# Fitting a nanobody to a thioredoxin family protein

A helical glutamate, far in sequence from the rest of the site, sits beside the loops and leucine-bearing helix where a nanobody (VHH) is modelled to bind a thioredoxin family protein from Ignavibacteriota. Every structure here is predicted, and every change in binding is a model's assessment of the interface, not a measurement.

Target: MNDIITKGISNGISYEAYRELIDTLLAEGKATGLDQSEKRVADTRLNVARMRRNDKTIGILDEVQETLSSIDRPQTWLIITEGWCGDSSQVIPVINRMAEVNPAISLKHVMRDENDDLMNLFLTNEAKSIPKIIVIDEESKEVIGTWGPRPAELQAKAIARKNDPNPISSHDFAIQTQQWYNADKGVSIQKEFIEVVKDRVESV

Starting nanobody: QVQLQESGGGLVQAGGSLRLSCAASGSISQMVAMTWYRQAPGKQREWVATMLQLGITLYASSVEGRFTLSRDNAKNTVYLQMNSLKPEDTAVYYCNLLDNDGKYWGQGTQVTVSS

Modelled complex:
């Protein structure tokens, strides 16, 4: 397995430690990562509220829970993230809830700005887009899939906006994106990510 | 179980320098962040500086430019170099480790800056 990926797994922290890191920094007016602008701190503050809500409200679909429970192969789910990332605040609580279903799954988080080498191995359309989830089979040590940064419908909207000669503002797009997640209630994340992690050869 | 031991405190005249050490020992799982706090008599505990897992450093505005964090990974030790000290820096300095498995506090080291 690539030494950069091995290092990323070794440095990976739990969801609880990730949340505690964010809370600790935010209490002092700081964000994760290199950019300590007021915008990144404000975005982080919004994201804490979002993650707290998602922790309380996200339910796992019955068919997704059954599939997760059937996974026999130990897996590591390594997420590249930052506290200021709005998509991360909606995605990661869902992924955490999914990981909790099966003790064969180990969920780990690393910060993008401290893991630039890892981020460069897992670009999205040549950009350092987060969250990015890397799924590793612990027995074979191989990357068996990736997911991110967003559900396909949202990603299509983001690409369309990027290519629009007269786009809506970043602020308005961020609002629309969060409204989309709130309406979706984690369903698209679950349906897409389960296809990455489920046992393929097993059939039954 | 993790234990933290601060050292390097003492009495210094204004304008002087001190270097504090925070050495971590025991069953360290994954160091997430090492943070210095300080508390003057009758005041609330104040954040001073944080070193993140892979070396990013963050400072309170009151100490930025005067205080510098560094680390010796082989010794699991973080250092706080304090230059251009002021009487307002007088406090007990505590280190805190956020580890993957929990948070741990040292017992503190006294820094006194005379005018």
């Amino acid at each position: 397995m690539n030494d950069i990926i091995t290092k990323g797994i070794s440095n990976g922290i739990s969801y609880e430690a990730y949340r505690e890191l964010i809370d600790t920094l935010l209490a002092e007016g700081k964000a994760t990562g290199l950019d300590q602008s007021e915008k990144r701190v404000a975005d982080t503050r919004l994201n804490v509220a979002r993650m707290r809500r998602n922790d309380k409200t996200i339910g796992i679909l019955d068919e997704v829970q059954e599939t997760l429970s059937s996974i026999d192969r130990p897996q590591t789910w390594l997420i590249i993230t930052e506290g200021w990332c709005g998509d991360s605040s909606q995605v990661i609580p869902v992924i955490n809830r999914m990981a909790e279903v099966n003790p064969a799954i180990s969920l780990k988080h690393v910060m993008r700005d401290e893991n630039d080498d890892l981020m460069n191995l897992f670009l999205t359309n040549e950009a350092k887009s987060i969250p990015k989830i890397i799924v590793i089979d612990e027995e074979s040590k191989e990357v068996i899939g990736t997911w991110g940064p967003r559900p396909a419908e949202l990603q299509a909207k983001a690409i369309a906006r990027k290519n629009d000669p007269n786009p809506i503002s970043s602020h308005d797009f961020a609002i629309q994106t969060q409204q989309w997640y709130n309406a979706d209630k984690g369903v698209s994340i679950q349906k897409e990510f389960i296809e990455v992690v489920k046992d393929r050869v097993e059939s039954v | 179980q993790v234990q933290l031991q601060e050292s390097g405190g003492g009495l210094v005249q204004a304008g002087g320098s001190l270097r504090l050490s925070c050495a971590a020992s025991g069953s360290i799982s994954q160091m997430v962040a090492m943070t210095w706090y300080r508390q003057a008599p009758g005041k609330q505990r104040e954040w001073v500086a944080t070193m993140l897992q892979l070396g990013i450093t963050l400072y309170a505005s009151s100490v930025e430019g005067r205080f510098t964090l560094s680390r010796d990974n082989a010794k699991n030790t973080v250092y706080l170099q304090m230059n251009s000290l002021k009487p307002e820096d007088t406090a007990v300095y505590y280190c805190n480790l956020l580890d993957n498995d929990g948070k741990y506090w040292g017992q503190g080291t006294q820094v006194t800056v005379s005018s």

Numbering is sequential along each chain, with no antibody scheme. Each mutant is made from and compared with the current lead, initially the starting nanobody.

## 1. Q30N

Problem: In the binder's CDR1, Q30 hydrogen-bonds to the backbone of target S10 and rests against N11. What does shortening it with Q30N do?

Solution: Predicted affinity falls, and the lead stays. Asparagine only grazes S10 and N11, probably because its amide, one carbon closer in, cannot reach the same partner.

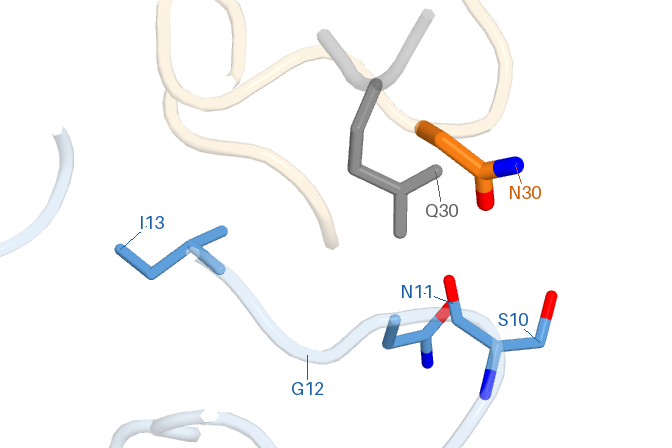
Q30N near target S10, N11 and G12, with the old side chain gray, the new one orange and target residues blue. The close-ups each come from a single predicted structure, whose polar contacts are dashed; some don't hold up in repeat predictions, and the text doesn't count them.

## 2. V32W

Problem: V32 in CDR1 nestles against target I13 and L21. How does the larger, aromatic V32W fare?

Solution: Computed binding goes down sharply, and the model cannot place the mutant reliably. Although the patch is hydrophobic, it likely lacks room for an indole ring.

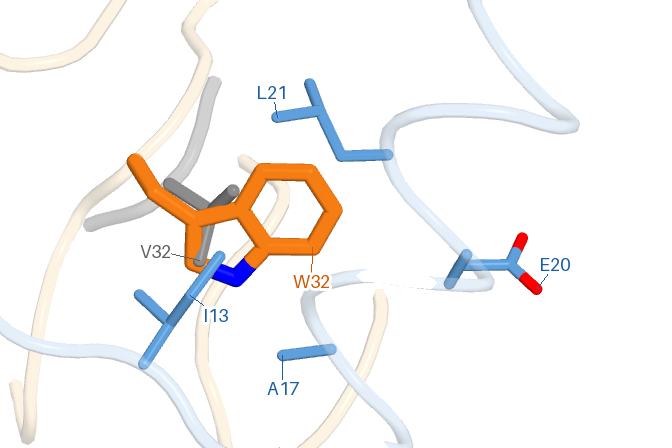
V32W beside target I13, A17 and L21.

## 3. N100D

Problem: N100 in CDR3 touches target I13 and hydrogen-bonds to both the backbone and side chain of S14. What follows when N100D adds a negative charge?

Solution: This mutant comes out ahead in the prediction and becomes the current lead. Aspartate makes the same contacts, so they do not explain the gain. Possibly a carboxylate accepts the hydrogen bonds from S14 more strongly than an amide does.

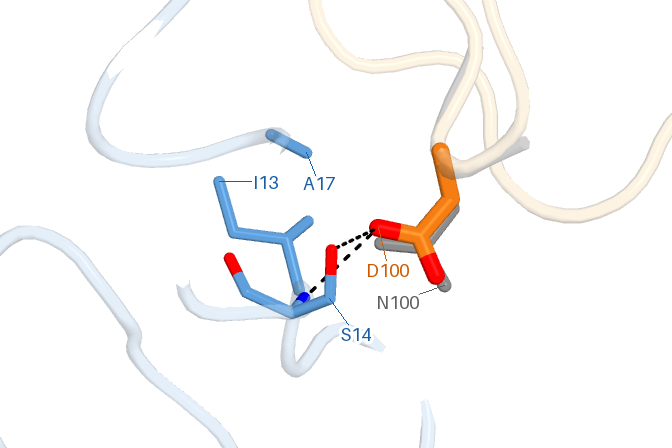
N100D beside target I13, S14 and A17.

## 4. L58E+D100V+K103H

Problem: L58 in CDR2 lies against target K30 and Q36. In CDR3, D100 bonds to target S14, while K103 forms a salt bridge with E20 and a hydrogen bond with T24. What does L58E+D100V+K103H do?

Solution: Predicted affinity falls steeply, with no dependable pose. Valine's side chain cannot hydrogen-bond, histidine is shorter than lysine and mostly neutral, and glutamate replaces a nonpolar contact. Any of these could contribute.

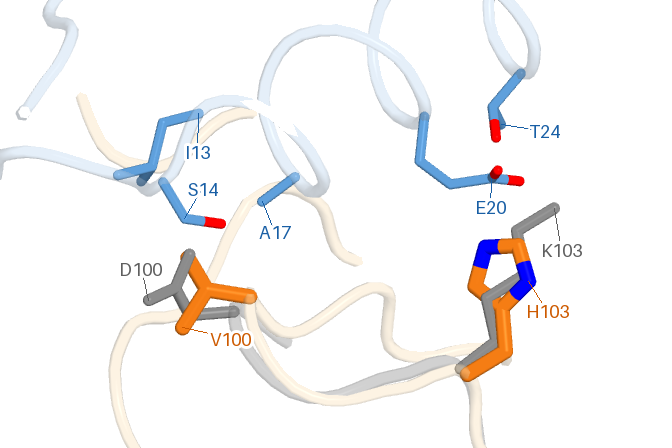
D100V and K103H, laid onto the earlier design's pose, near target S14, E20 and T24.

## 5. I56P

Problem: I56 in CDR2 spans target G33, L34, D113 and E114, the helical glutamate. How does I56P change the prediction?

Solution: The mutant comes out far behind. Proline keeps only L34, while binder Q30 loses its packing against target N11 and binder L52 leaves L25. New hydrogen bonds from binder W47 and T50 to target E28 do not compensate. The rigid ring may reshape CDR2 as well as covering less surface.

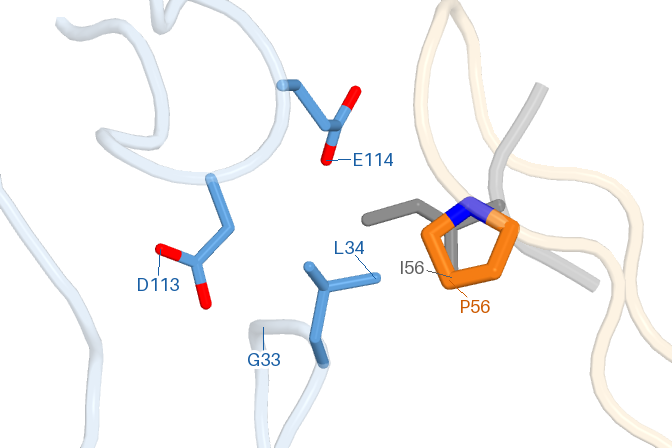
I56P near target G33, L34, D113 and E114.

## 6. L52N

Problem: L52 in CDR2 leans on target L25. What happens with the similarly sized but polar L52N?

Solution: Computed binding goes down heavily, and no convincing pose emerges. The likely reason is that L25 needs a stretch of hydrocarbon against it, and asparagine puts an amide there instead.

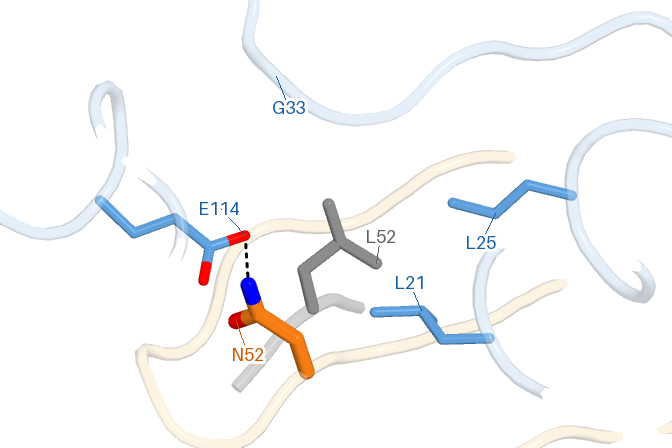
L52N near target L21, L25 and E114.

## 7. A33L

Problem: A33 in CDR1 makes only glancing contact with target L21. What is the effect of enlarging it with A33L?

Solution: Predicted affinity rises, and A33L joins N100D in the current lead. Leucine reaches L21, T24 and L25, apparently filling a gap along the target helix. Elsewhere, binder W47 and T50 gain hydrogen bonds to target E28, and binder L52 now meets E114.

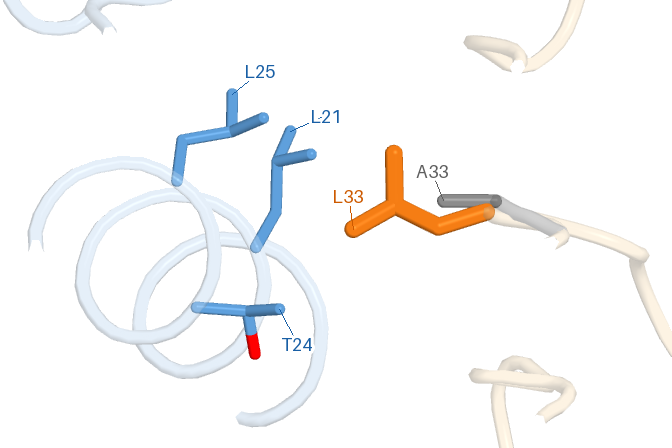
A33L facing target L21, T24 and L25.

## 8. Q30N

Problem: Binder Q30 still bonds to the backbone of target S10 and touches N11. What does Q30N do in this lead?

Solution: Computed binding is essentially unchanged, and the lead keeps glutamine. This time asparagine finds the backbone of target G12, which may offset the lost bond. The same mutation can behave differently once its surroundings change.

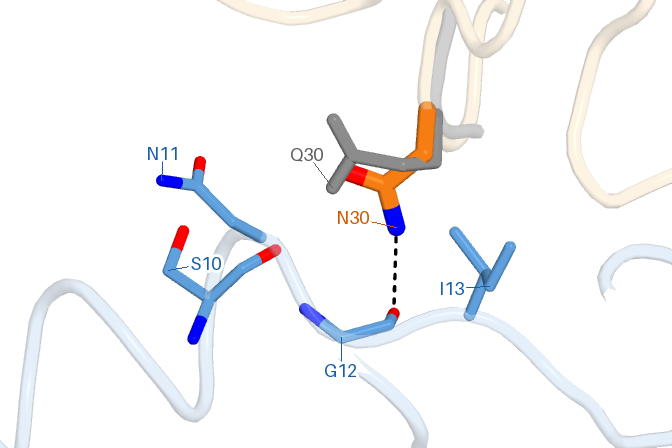
Q30N beside target S10, N11 and G12.

## 9. L33A+L52M+Q53N

Problem: Binder L33 covers target L21, T24 and L25, and binder L52 touches L25 and E114. Q53 in CDR2 bonds to the backbone of target N11 and, through its own backbone, to E114. How does L33A+L52M+Q53N compare?

Solution: It comes out behind in the prediction. Alanine scarcely reaches L21, methionine trades L25 for L21, and asparagine only brushes N11 and E114. The bonds to target S10 and E28 also go, although binder G55, I56 and L58 pick up contacts. Undoing A33L probably contributes, but the shares cannot be separated.

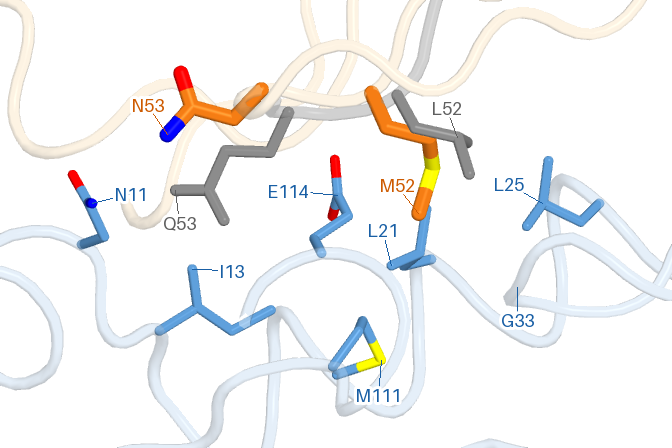
L52M and Q53N near target N11, L21, L25 and E114.

## 10. Q30K+Q53N+D100N

Problem: Binder Q30 engages target S10 and N11, binder Q53 links N11 and E114, and binder D100 holds S14. What results from Q30K+Q53N+D100N?

Solution: Predicted affinity falls a long way. Lysine bonds to N11 and N100 retains the bonds to S14, but N53 hardly meets N11 or E114, and binder L52 slips off target L25. Shortening residue 53 and removing the charge at 100 are plausible causes, though neither is isolated here.

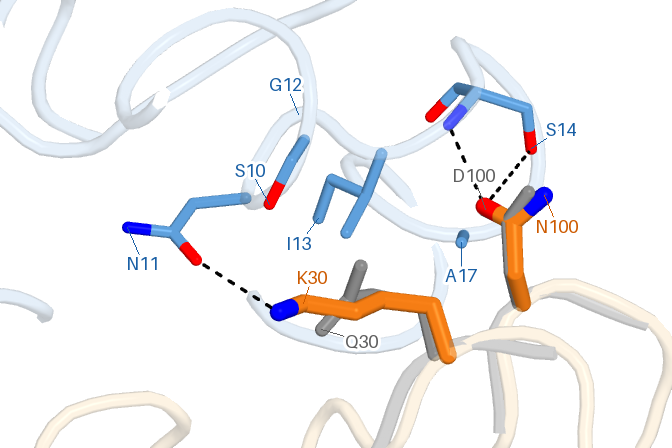
Q30K and D100N near target S10, N11 and S14.

## 11. Q30K

Problem: With binder Q30 set against target S10 and N11, what does Q30K do alone?

Solution: The prediction is about level, so the lead stands. Lysine bonds to the backbones of S10 and G12, but approaches the like charge of target K108, and binder L52 loses L25. These effects may cancel. The previous mutant's drop therefore seems to require Q53N, D100N or both.

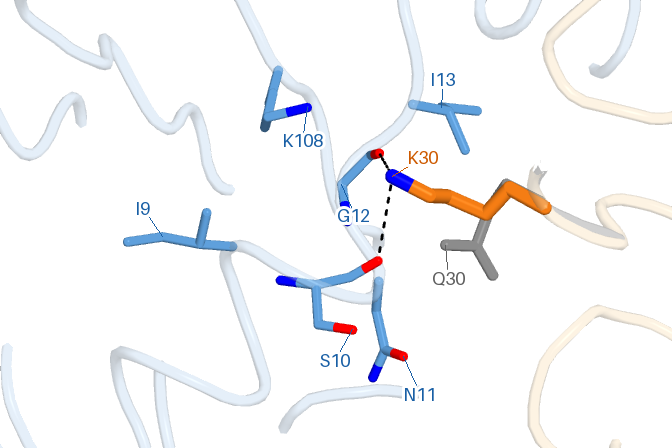
Q30K near target S10, N11, G12 and K108.

## 12. M31I+L52K+L54A

Problem: M31 in CDR1 has no steady target contact. Binder L52 touches target L25 and E114, and binder L54 touches N11 and E114, bonding to the latter through its backbone. How does M31I+L52K+L54A fare?

Solution: Computed binding goes up, and all three mutations enter the current lead. K52 keeps leucine's contacts and adds hydrogen bonds to the backbones of target A31 and G33. Unlike asparagine, lysine has a long hydrocarbon stem, which can plausibly cover L25 while its tip reaches the loop. A54 retains the backbone bond to E114, and I31 still has no steady partner. K52 offers the clearest explanation, but it is not tested alone.

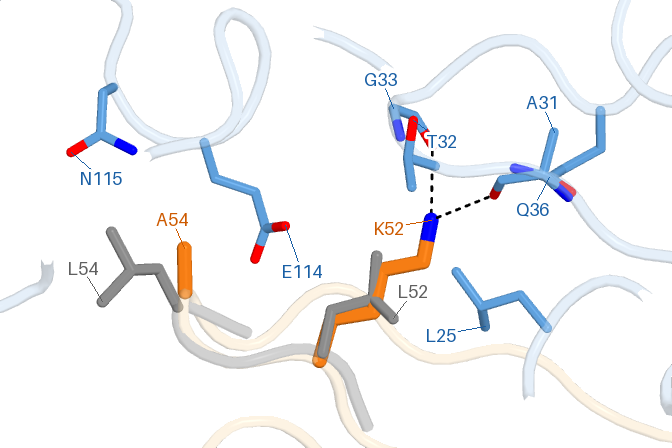
L52K and L54A near target L25, A31, G33 and E114.

## 13. I56L+L98R+D100A

Problem: Binder I56 touches target L34 and E114, L98 in CDR3 lies against target E20 and L21, and binder D100 bonds to S14. What does I56L+L98R+D100A do?

Solution: This combination comes out far behind, and its predicted placement is unreliable. Alanine lacks a side-chain acceptor for S14, and arginine, though it could pair with E20, brings bulk and charge beside L21. The effect of the subtler I56L is unknown.

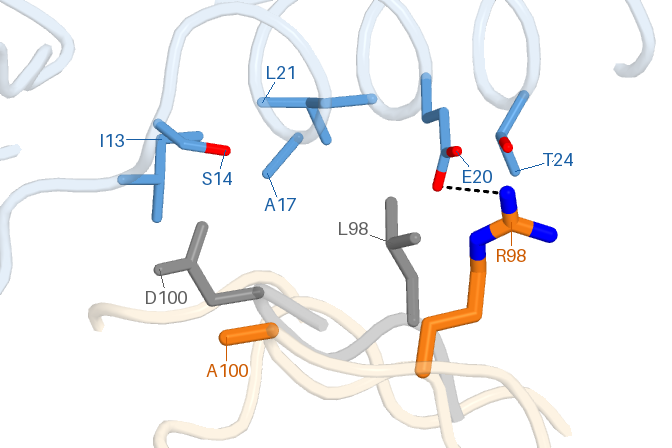
L98R and D100A near target S14, E20 and L21.

## 14. A54I+D100Q+K103N

Problem: The backbone of binder A54 bonds to target E114, binder D100 engages I13 and S14, and binder K103 pairs with E20 and bonds to T24. What follows from A54I+D100Q+K103N?

Solution: Predicted affinity falls markedly. I54 still touches E114, but it and binder Q53 lose their backbone bonds there. Q100 bonds only to the backbone of S14, N103 reduces the salt bridge to a hydrogen bond, and binder L98 leaves target L21. Weakened polar anchoring in both CDR2 and CDR3 probably adds up.

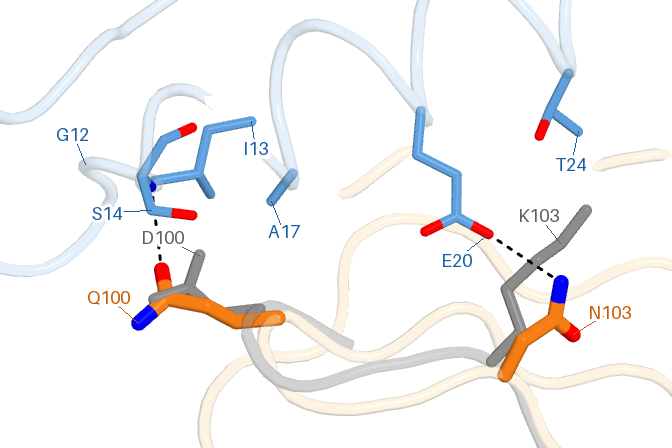
D100Q and K103N near target S14, E20 and T24.

## 15. L33A+K52L+A54L

Problem: Binder L33 covers target L21, T24 and L25, binder K52 bonds to the backbones of A31 and G33, and binder A54 meets E114. What happens when L33A+K52L+A54L restores their starting residues?

Solution: Computed binding goes down substantially. A33 barely reaches the helix, L52 keeps only L25, and the bonds to target E28 disappear. L54 still bonds to E114, and binder I56 gains some packing. The loss suggests that the reverted residues matter as a group, and that M31I cannot sustain the gain alone.

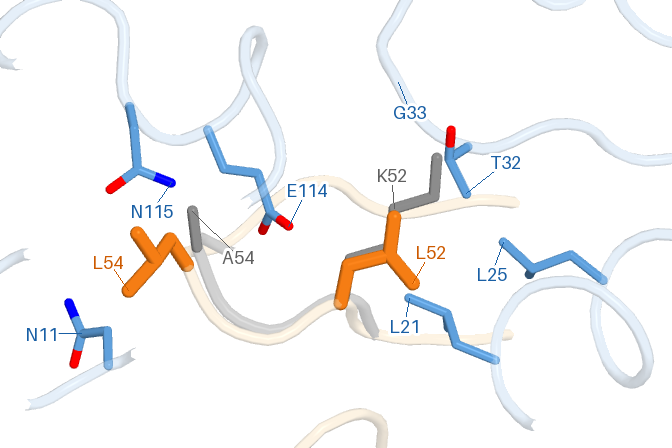
K52L and A54L near target L25, G33 and E114.

## 16. Q53F

Problem: Binder Q53 rests on target N11, bonds to its backbone and makes a backbone bond to E114. What does the aromatic Q53F do?

Solution: Predicted affinity falls, leaving the lead in place. Phenylalanine touches N11 but makes neither hydrogen bond. Binder Q30 also loses its bond to target S10, and binder K52 its packing on E114. Together with the Q53N mutants, this suggests a need for both reach and a polar tip.

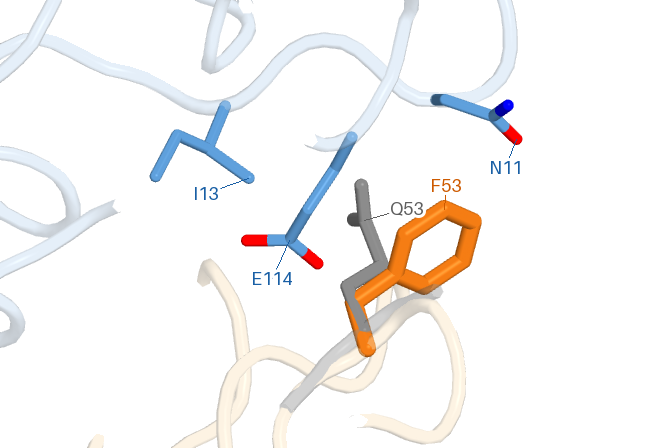
Q53F near target N11, I13 and E114.

## What this target wants

The best design is mutant 12, which carries M31I+A33L+L52K+L54A+N100D. It comes out far ahead of the starting nanobody in the prediction, with a confidently modelled interface.

Final nanobody: QVQLQESGGGLVQAGGSLRLSCAASGSISQIVLMTWYRQAPGKQREWVATMKQAGITLYASSVEGRFTLSRDNAKNTVYLQMNSLKPEDTAVYYCNLLDDDGKYWGQGTQVTVSS

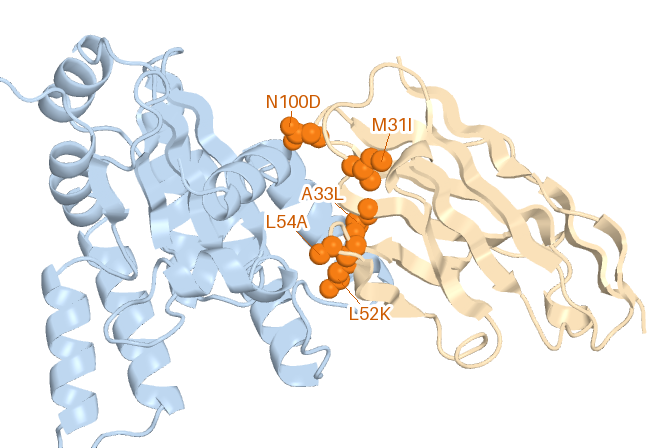
The final complex, with the target pale blue, the binder pale orange and side chains that differ from the start as orange spheres.

The predictions favor a fitted hydrophobic center over target I13, L21 and L25: a compact valine at binder position 32 and leucine at 33, accompanied by L98. At binder position 52 they favor a long aliphatic chain, with lysine also reaching the target's loop backbone.

Around that center, they favor polar anchors. Binder Q53 bonds to target N11, the backbone at binder positions 53 and 54 holds E114, and binder D100 grips S14. The leads also keep K103 paired with target E20, and the best has W47 and T50 bonded to E28, though these are never changed alone. Binder position 30 is more forgiving, accepting asparagine or lysine once L33 is present.

In the binder, the predictions argue against tryptophan at 32, a short polar residue at 52, phenylalanine at 53 and proline at 56. Combinations that shorten Q53 or remove the charges at 100 and 103 are also best avoided.